# Editing a minibinder against a bacterial PadR family transcriptional regulator

Target sequence: MKEQNELKKGSTQTLILAVLSDSPSHGYAIAREIERRSASALKMGEGALYPALRALETDGFISSAWEVQISGPARKVYTLTGKGHGELARQRSAWQKFSDAVNSVIGGAPHGQPT

Starting binder: DLGIRVNKKEKAEITKILEPLSEGSDRVLAWYEDLKKSGKATKSSTKLYDRIMGAFKIVMEFLARLVAQPDQ

Here is the predicted structure of the unmutated complex.
């Protein structure tokens, strides 16, 4: 139960960190990019997105600044920190290990190839 | 250059105001993008969107600039 909850939380944070590793972005753009990359399989609602962003900033994995826009309202733009890059690498590795373990049980890994 | 100076405590309160405003403007953007994607955007809904976002821009730009000033 606790480990499953931590994995769900880590998955949400991992997705945000991955998007920000490519470029700084604001909240709506992060959610849209997650949806785009997953071919709409993953949709991050406001109830999950903004709490995750706050937690990541509190832990020092991202930083933010308000940016005045030429068109539209000022936006809070998030940037991945150096600590955040390290955390993304850690979470990618943890996901790979978990995914390999699951595939070993259910048989999803390619036969005879690295998993 | 705004003619209004704010201290650190006031900046913290302004930031608390800015965050829900930014989340609200993101909600409006998402709503309008969904209307466009579904082909349901009209001249009227576009005008409503523009007016709402214009109001967000005025308030949020002013508040963001206050926070960006050096501490007094």
């Amino acid at each position: 139960m606790k480990e499953q909850n931590e994995l769900k939380k880590g998955s949400t944070q991992t997705l945000i960190l991955a998007v920000l590793s490519d470029s700084p972005s604001h909240g709506y753009a992060i959610a849209r990019e997650i949806e785009r990359r997953s071919a709409s399989a993953l949709k991050m609602g406001e109830g999950a997105l903004y709490p995750a962003l706050r937690a990541l900033e509190t832990d020092g994995f991202i930083s933010s600044a308000w940016e005045v826009q030429i068109s539209g309202p000022a936006r809070k733009v998030y940037t991945l920190t150096g600590k955040g890059h390290g955390e993304l690498a850690r979470q990618r590795s943890a996901w790979q290990k978990f995914s390999d373990a699951v595939n070993s049980v259910i048989g999803g890994a390619p036969h005879g190839q690295p998993t | 250059d705004l003619g209004i100076r704010v201290n650190k405590k006031e900046k913290a309160e302004i930031t608390k105001i800015l965050e829900p405003l930014s989340e609200g403007s993101d909600r409006v953007l998402a709503w309008y993008e969904d209307l466009k994607k579904s082909g349901k955007a009209t001249k009227s809904s576009t005008k409503l969107y523009d007016r709402i976002m214009g109001a967000f821009k005025i308030v949020m730009e002013f508040l963001a600039r206050l926070v960006a000033q050096p501490d007094q």

All structures and binding outcomes here are computed, and none has been tested by experiment.

## 1. M60P

Problem: True or false: the M60P variant is predicted to bind less tightly than the starting design, which is the current lead.

Solution: True, far less tightly. M60, in the binder's second helix, rests against target loop residues P73 and A74. With proline there, the binder has no reliable placement. Proline shortens the side chain and cannot donate a backbone hydrogen bond, so it probably costs both packing and helix stability.

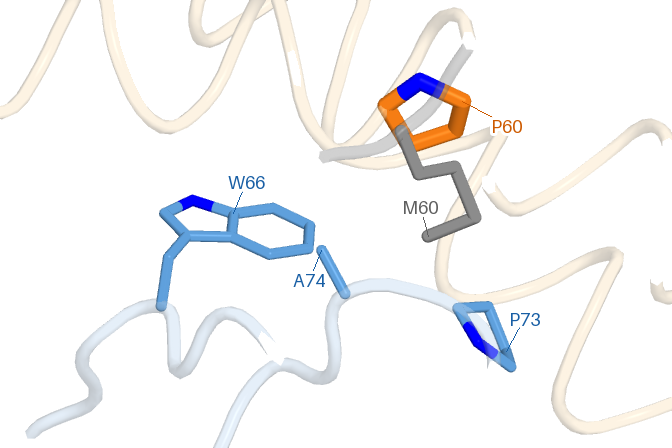
M60P near W66, P73 and A74, with the old side chain gray, the new one orange and target residues blue. Dashes in these pictures mark polar contacts in a single prediction; the text follows the consensus of the predictions, so the two can differ.

## 2. S22L/E33I/F56V

Problem: How is the computed favourability of binding affected by S22L/E33I/F56V?

Solution: It goes down. In the current lead, S22 touches the target's W66, E33 grazes its Y28 and R32, and F56 covers its P73. The variant's position is uncertain. Valine may be too small to cover the proline, but the three edits cannot be separated.

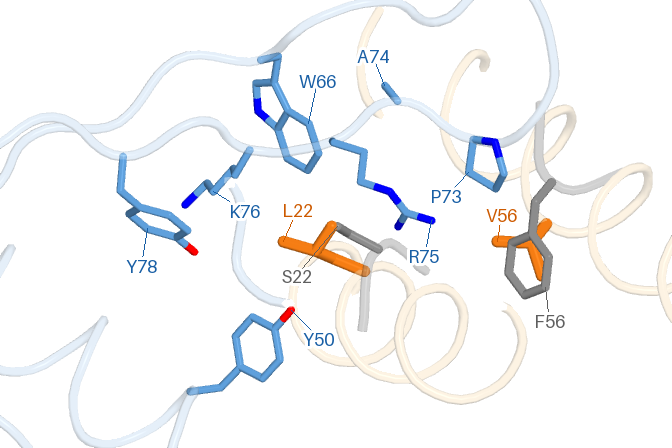
S22L and F56V near target W66, P73 and K76.

## 3. A30L/M60I/E61A

Problem: Could you tell me how predicted binding shifts, if at all, with A30L/M60I/E61A?

Solution: It shifts sharply downward. Before the edits, A30 meets target Y28, M60 meets P73 and A74, and E61 meets V68. Afterwards no dependable complex emerges. Leucine could crowd the tyrosine, while isoleucine and alanine may lack the reach of the residues they replace.

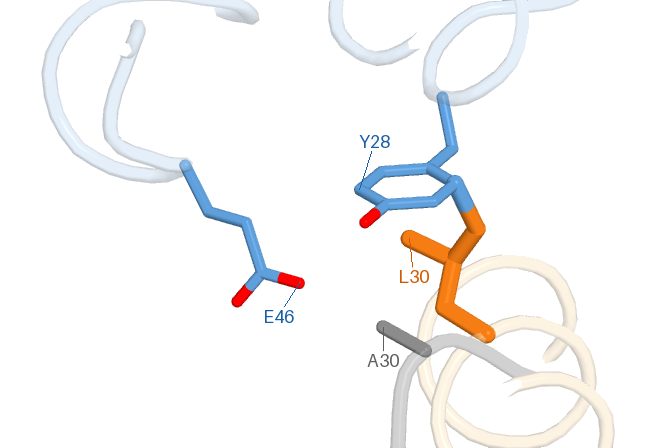
A30L near target Y28 and E46.

## 4. E23K/L29K/F56M

Problem: Can you say whether E23K/L29K/F56M improves the predicted affinity?

Solution: No, it drops steeply, and the binding arrangement is unresolved. The binder's E23 lies against target Y50 and forms a salt bridge with R54, which lysine would probably repel. The other edits alter the nonpolar contacts of L29 with target Y28 and F56 with target P73, so the charge reversal is only one suspect.

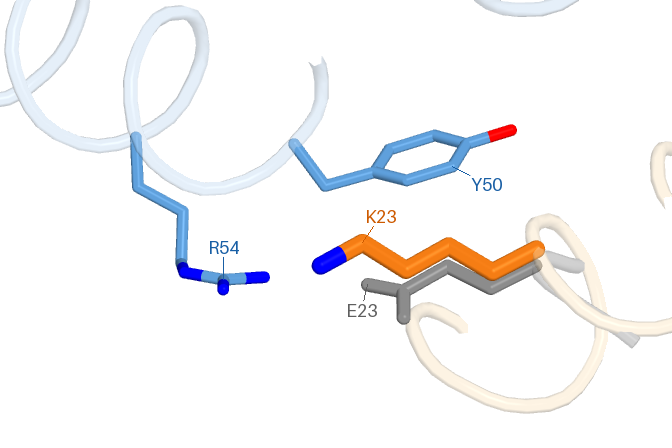
E23K near target Y50 and R54, with the variant laid onto the earlier design's pose.

## 5. S25Q/L29E/E61K

Problem: Is S25Q/L29E/E61K predicted to be worse at binding than the current lead?

Solution: Yes, much worse. S25, L29 and E61 contact the target's P73, Y28 and V68, respectively, while the variant cannot be placed with confidence. Those partners offer largely nonpolar surfaces, so exchanging leucine for a charged glutamate is one plausible cost.

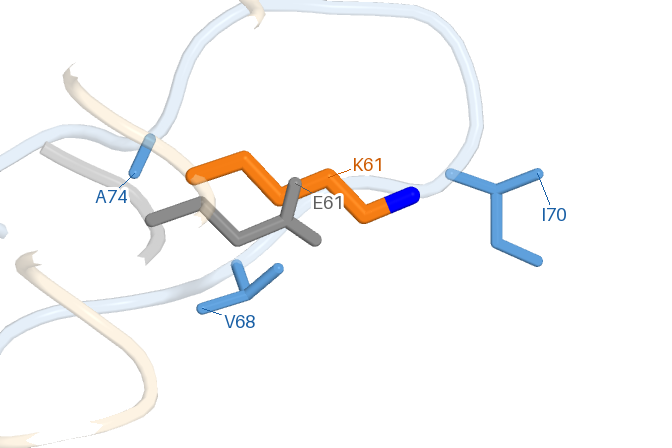
E61K near target V68, I70 and A74.

## 6. S25Q/A30S/E33D

Problem: Would S25Q/A30S/E33D be expected to raise or lower binding relative to the current lead?

Solution: Lower it, by a wide margin. These first-helix edits enlarge the residue against target P73, add a hydroxyl beside Y28 and shorten the acid near R32. No trustworthy interface remains, and the old contacts do not reveal which edit matters.

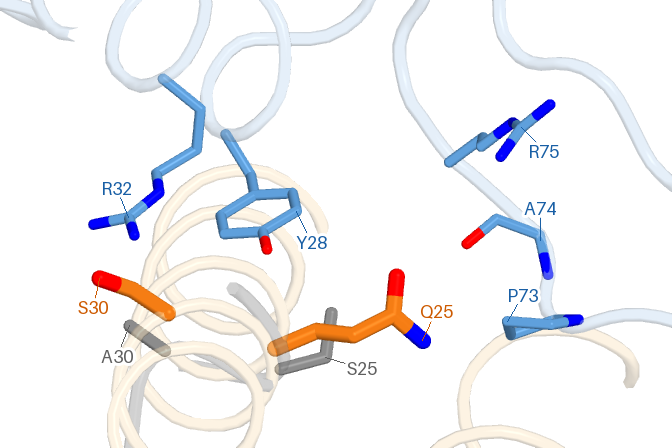
S25Q and A30S near target Y28, R32 and P73.

## 7. L29K/M60K/R65M

Problem: True or false: L29K/M60K/R65M is predicted to bind less tightly than the current lead.

Solution: True, and the loss is large. Lysines replace the hydrophobic residues against target Y28 and P73/A74, while R65 only brushes target V68 to begin with. The variant finds no convincing fit, perhaps because burying two charges without partners is costly.

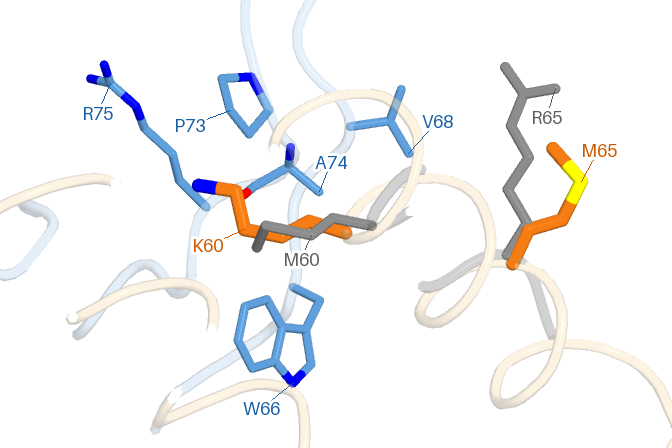
R65M and M60K near target V68, P73 and A74, with the variant overlaid on the earlier pose.

## 8. L18I/E19V/E23A

Problem: How does L18I/E19V/E23A affect the computed favourability of binding?

Solution: It goes far down. In the binder's first helix, L18 leans on target W66, while E19 and E23 form salt bridges with target K76 and R54. The variant has no reliable pose. Removing both acids is a likely contributor, though isoleucine's different shape could also matter.

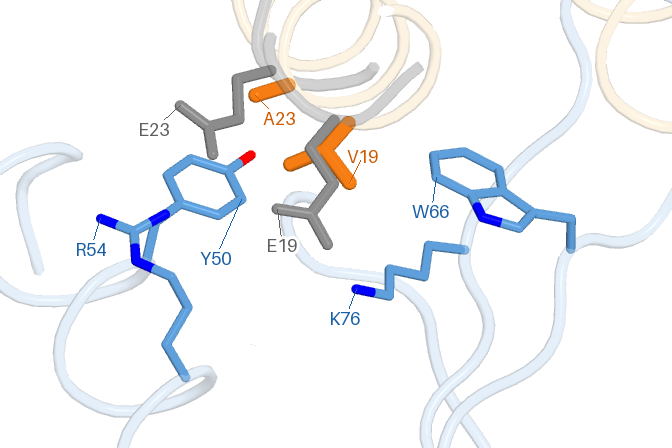
E19V and E23A near target R54 and K76, with the variant overlaid on the earlier pose.

## 9. K57L

Problem: How does predicted binding shift, if at all, with K57L?

Solution: It shifts strongly downward, leaving the placement in doubt. The binder's K57 lies along target G72 and P73 and hydrogen-bonds to the backbone of Q69, I70 and G72. Leucine's side chain cannot donate hydrogen bonds, which suggests that this lead depends on that polar grip.

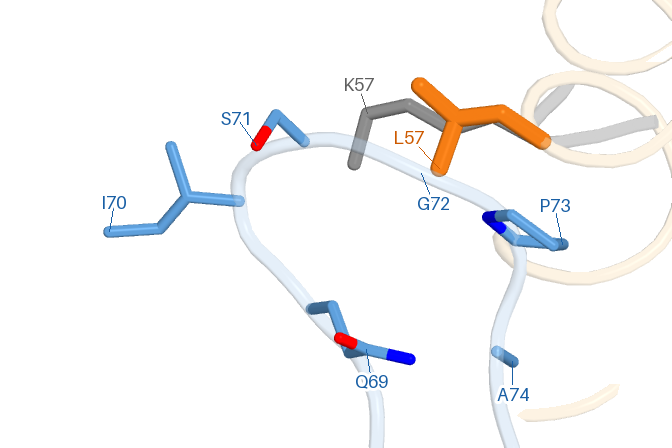
K57L near target Q69, I70, G72 and P73.

## 10. L18Y

Problem: Could you tell me whether L18Y improves the predicted affinity?

Solution: No, it drops greatly. The binder's leucine sits against W66 on a target strand, whereas the tyrosine variant yields no credible complex. A larger, rigid ring may fit poorly beside the tryptophan.

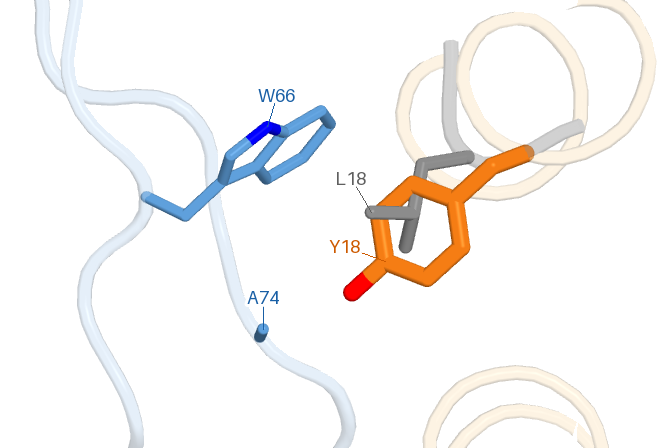
L18Y near target W66 and A74.

## 11. L18F

Problem: Is L18F predicted to bind worse than the current lead?

Solution: Yes, worse. Phenylalanine keeps the contact with target W66, but the interface rearranges. The binder's E19 gains a salt bridge with R54 and its M60 reaches W66, while S25 and M60 leave target P73 and E61 leaves V68. As with tyrosine, bulk seems unhelpful here, possibly pushing the binder away from the loop.

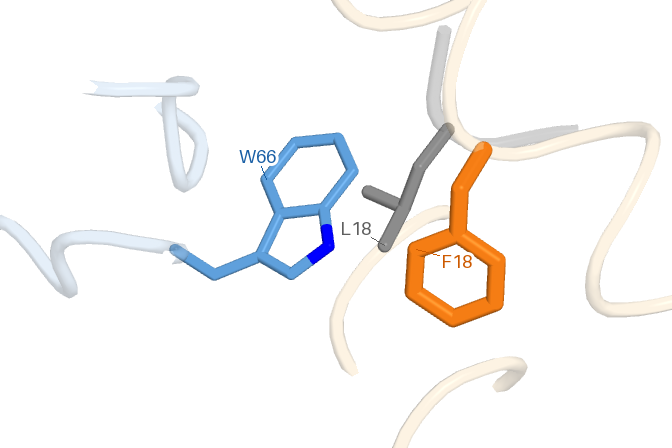
L18F beside target W66.

## 12. S22E

Problem: Would S22E be expected to raise or lower binding?

Solution: Raise it, most likely. Serine touches only target W66. Glutamate keeps that contact, extends along target K76 and hydrogen-bonds to its backbone. Elsewhere, the binder's M60 gains W66 and its S25 slips from P73. The longer side chain seems to suit a site offering both packing and a backbone donor. This candidate becomes the current lead.

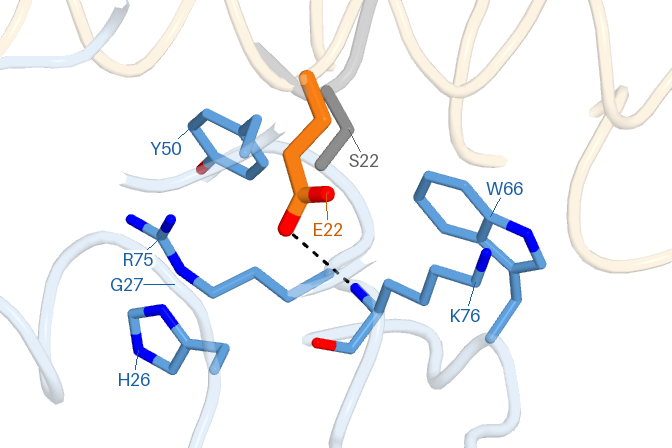
S22E near target W66, R75 and K76.

## 13. E19D/S25L/E61N

Problem: True or false: adding E19D/S25L/E61N weakens predicted binding relative to the current lead.

Solution: False; it strengthens it. D19 preserves the salt bridge with target K76. L25 fits against target P73 and R75, where serine only skims P73. N61 trades contact with target V68 for a hydrogen bond to the A74 backbone. The binder's E22 also gains packing and a salt bridge with R75, although its K57 loses hydrogen bonds to Q69 and G72.

Fuller coverage of target residues 73 to 75 plausibly outweighs the losses, but no single edit can be credited. All three join S22E in the current lead.

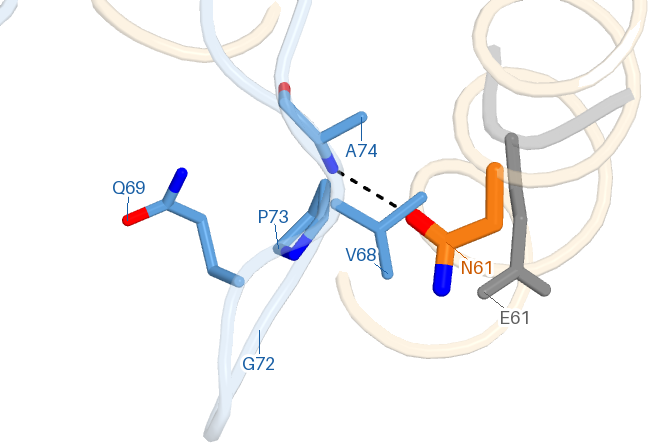
E61N near target V68, P73 and A74.

## 14. A30S

Problem: How is the computed favourability of binding affected by A30S?

Solution: It is essentially unaffected, and the current lead stays. In this background, alanine and serine both make only glancing contact with target Y28, so the small substitution apparently has little to gain or disturb.

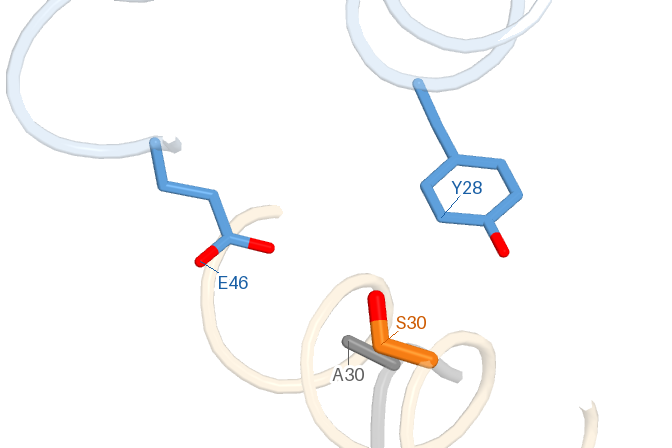
A30S near target Y28 and E46.

## 15. L18F/D19E/E22F

Problem: Can you tell me how predicted binding shifts with L18F/D19E/E22F?

Solution: It shifts far downward, with no dependable placement. The edits enlarge the residue against target W66, lengthen the acid paired with K76 and replace E22. Phenylalanine cannot reproduce that glutamate's salt bridge to target R75 or hydrogen bond to the K76 backbone. L18F, already unfavourable alone, may add to the loss.

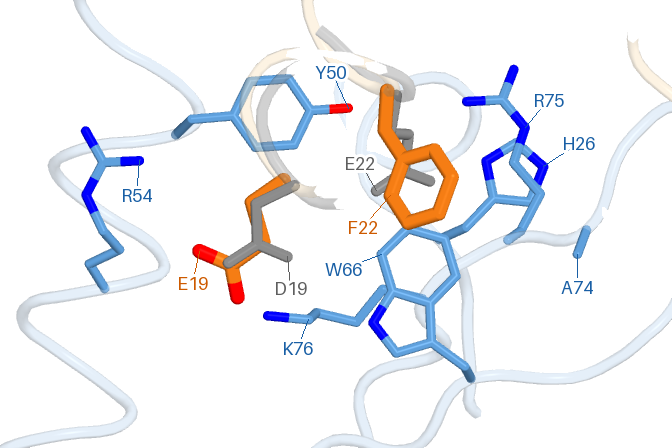
E22F and D19E near target W66, R75 and K76, with the variant overlaid on the earlier pose.

## 16. M53L/K57Y/R65Y

Problem: Does M53L/K57Y/R65Y improve the predicted affinity?

Solution: No, it holds about steady, and the current lead is kept. Y57 lies along target G72 and P73 as lysine does. L53 has less contact with P73 than methionine, Y65 gives up arginine's contact with target V68, and the binder's M60 leaves A74. Unlike in the starting design, K57 now mainly provides packing, which may explain why it can be replaced.

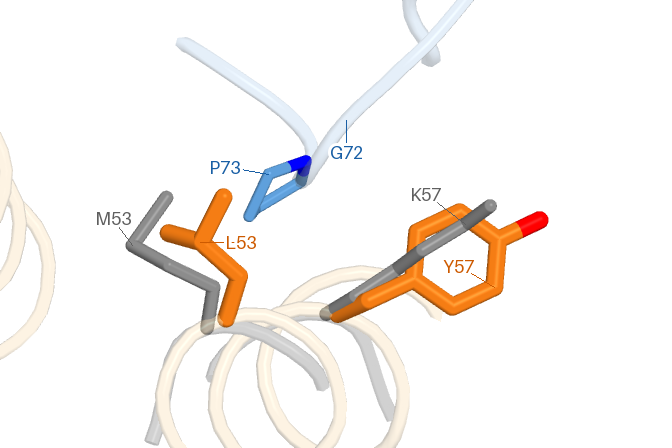
K57Y and M53L near target G72 and P73.

## 17. F56G

Problem: Is F56G predicted to be worse at binding than the current lead?

Solution: Yes, worse. Phenylalanine covers target P73, which glycine scarcely reaches, and the binder's L25 also loses target R75. Aromatic rings pair well with proline, so lost packing is a likely cause, and glycine may also loosen the second helix.

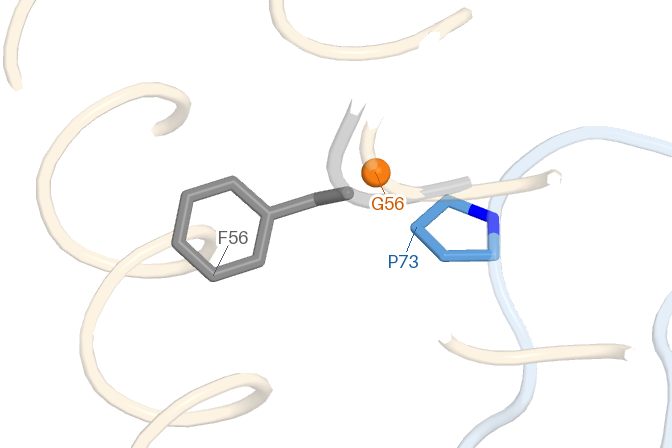
F56G beside target P73.

## 18. L25I/D26E/L29F

Problem: Would L25I/D26E/L29F be expected to raise or lower binding?

Solution: Lower it, most likely. I25 keeps target P73 but loses R75, which F29 now touches alongside Y28. E26 retains aspartate's contact with target Y28 and salt bridge with R75, and gains a hydrogen bond to the Y28 backbone, but loses its packing and hydrogen bond with Y50.

The binder's D19 gains contacts with target R54, while its E22 loses R75 and the K76 backbone bond. Together, the edits appear to shift the first helix at the expense of useful contacts.

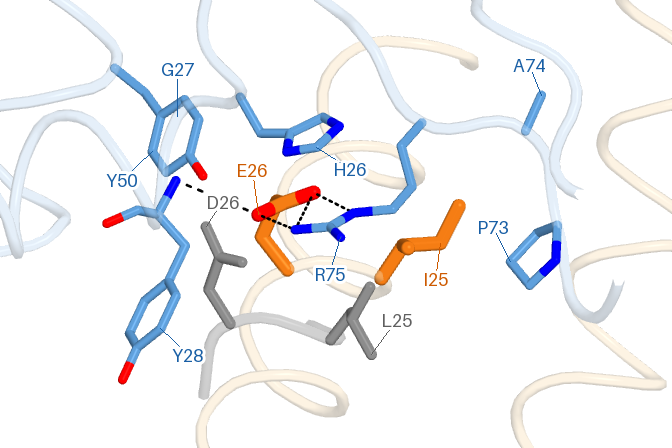
D26E and L25I near target Y28, Y50, P73 and R75.

## 19. D19E/L25R/D50N

Problem: True or false: D19E/L25R/D50N is predicted to bind less tightly than the current lead.

Solution: True, much less tightly, and its position is uncertain. Arginine replaces the leucine against target P73 and R75, inviting repulsion from R75. That is the likeliest cause, though untested alone: glutamate at binder position 19 pairs with target K76 in earlier leads, and the binder's D50 has no lasting target contact.

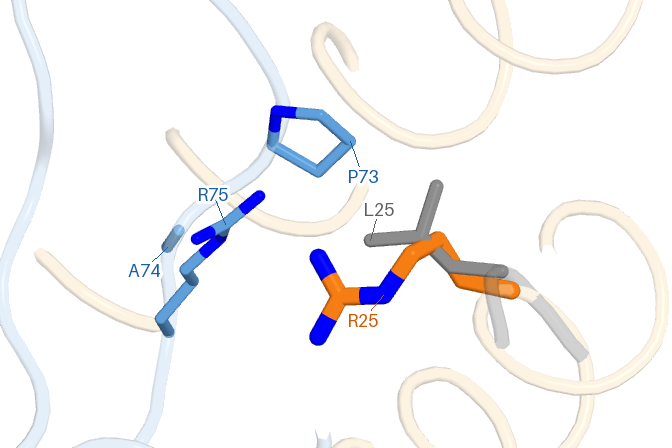
L25R near target P73, A74 and R75.

## What this target wants from a binder

The best design is candidate 13, carrying E19D/S22E/S25L/E61N. It is predicted to bind far better than the start, with a confidently modelled interface.

Final binder: DLGIRVNKKEKAEITKILDPLEEGLDRVLAWYEDLKKSGKATKSSTKLYDRIMGAFKIVMNFLARLVAQPDQ

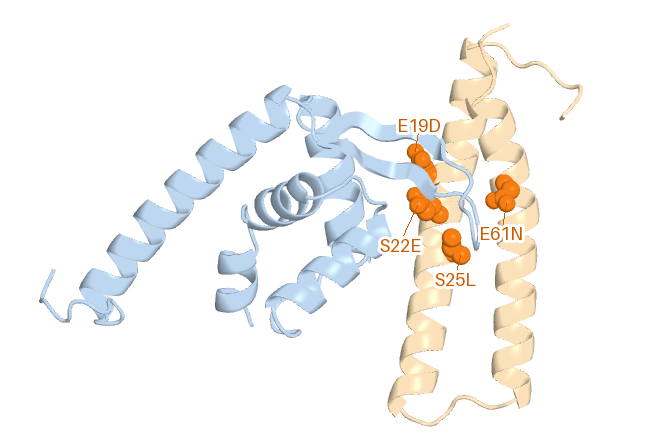
The final complex, with the target pale blue, the binder pale orange and side chains that differ from the start as orange spheres.

The predictions favor an acidic face on the binder's first helix. D19 pairs with target K76, E23 with R54, and E22 and D26 with R75. E22, the only edit shown to help alone, also bonds to the K76 backbone, and D26 bonds to Y50. Further along, the binder's R27 and E33 pair with target E46 and R32.

They also favor nonpolar cover around target P73, supplied by L25, M53, F56 and M60, with K57 alongside and N61 bonding to the A74 backbone. Leucines at binder positions 18 and 29 suit target W66 and Y28. Positions 30, 53, 57 and 65 tolerate the substitutions tried in the improved design.

Single edits argue against aromatics at 18, glycine at 56, proline at 60, and leucine at 57 while lysine grips the loop backbone. Combined edits suggest, less firmly, avoiding charges at 25, 29 and 60, and any removal or reversal of the acids facing the target's basic residues.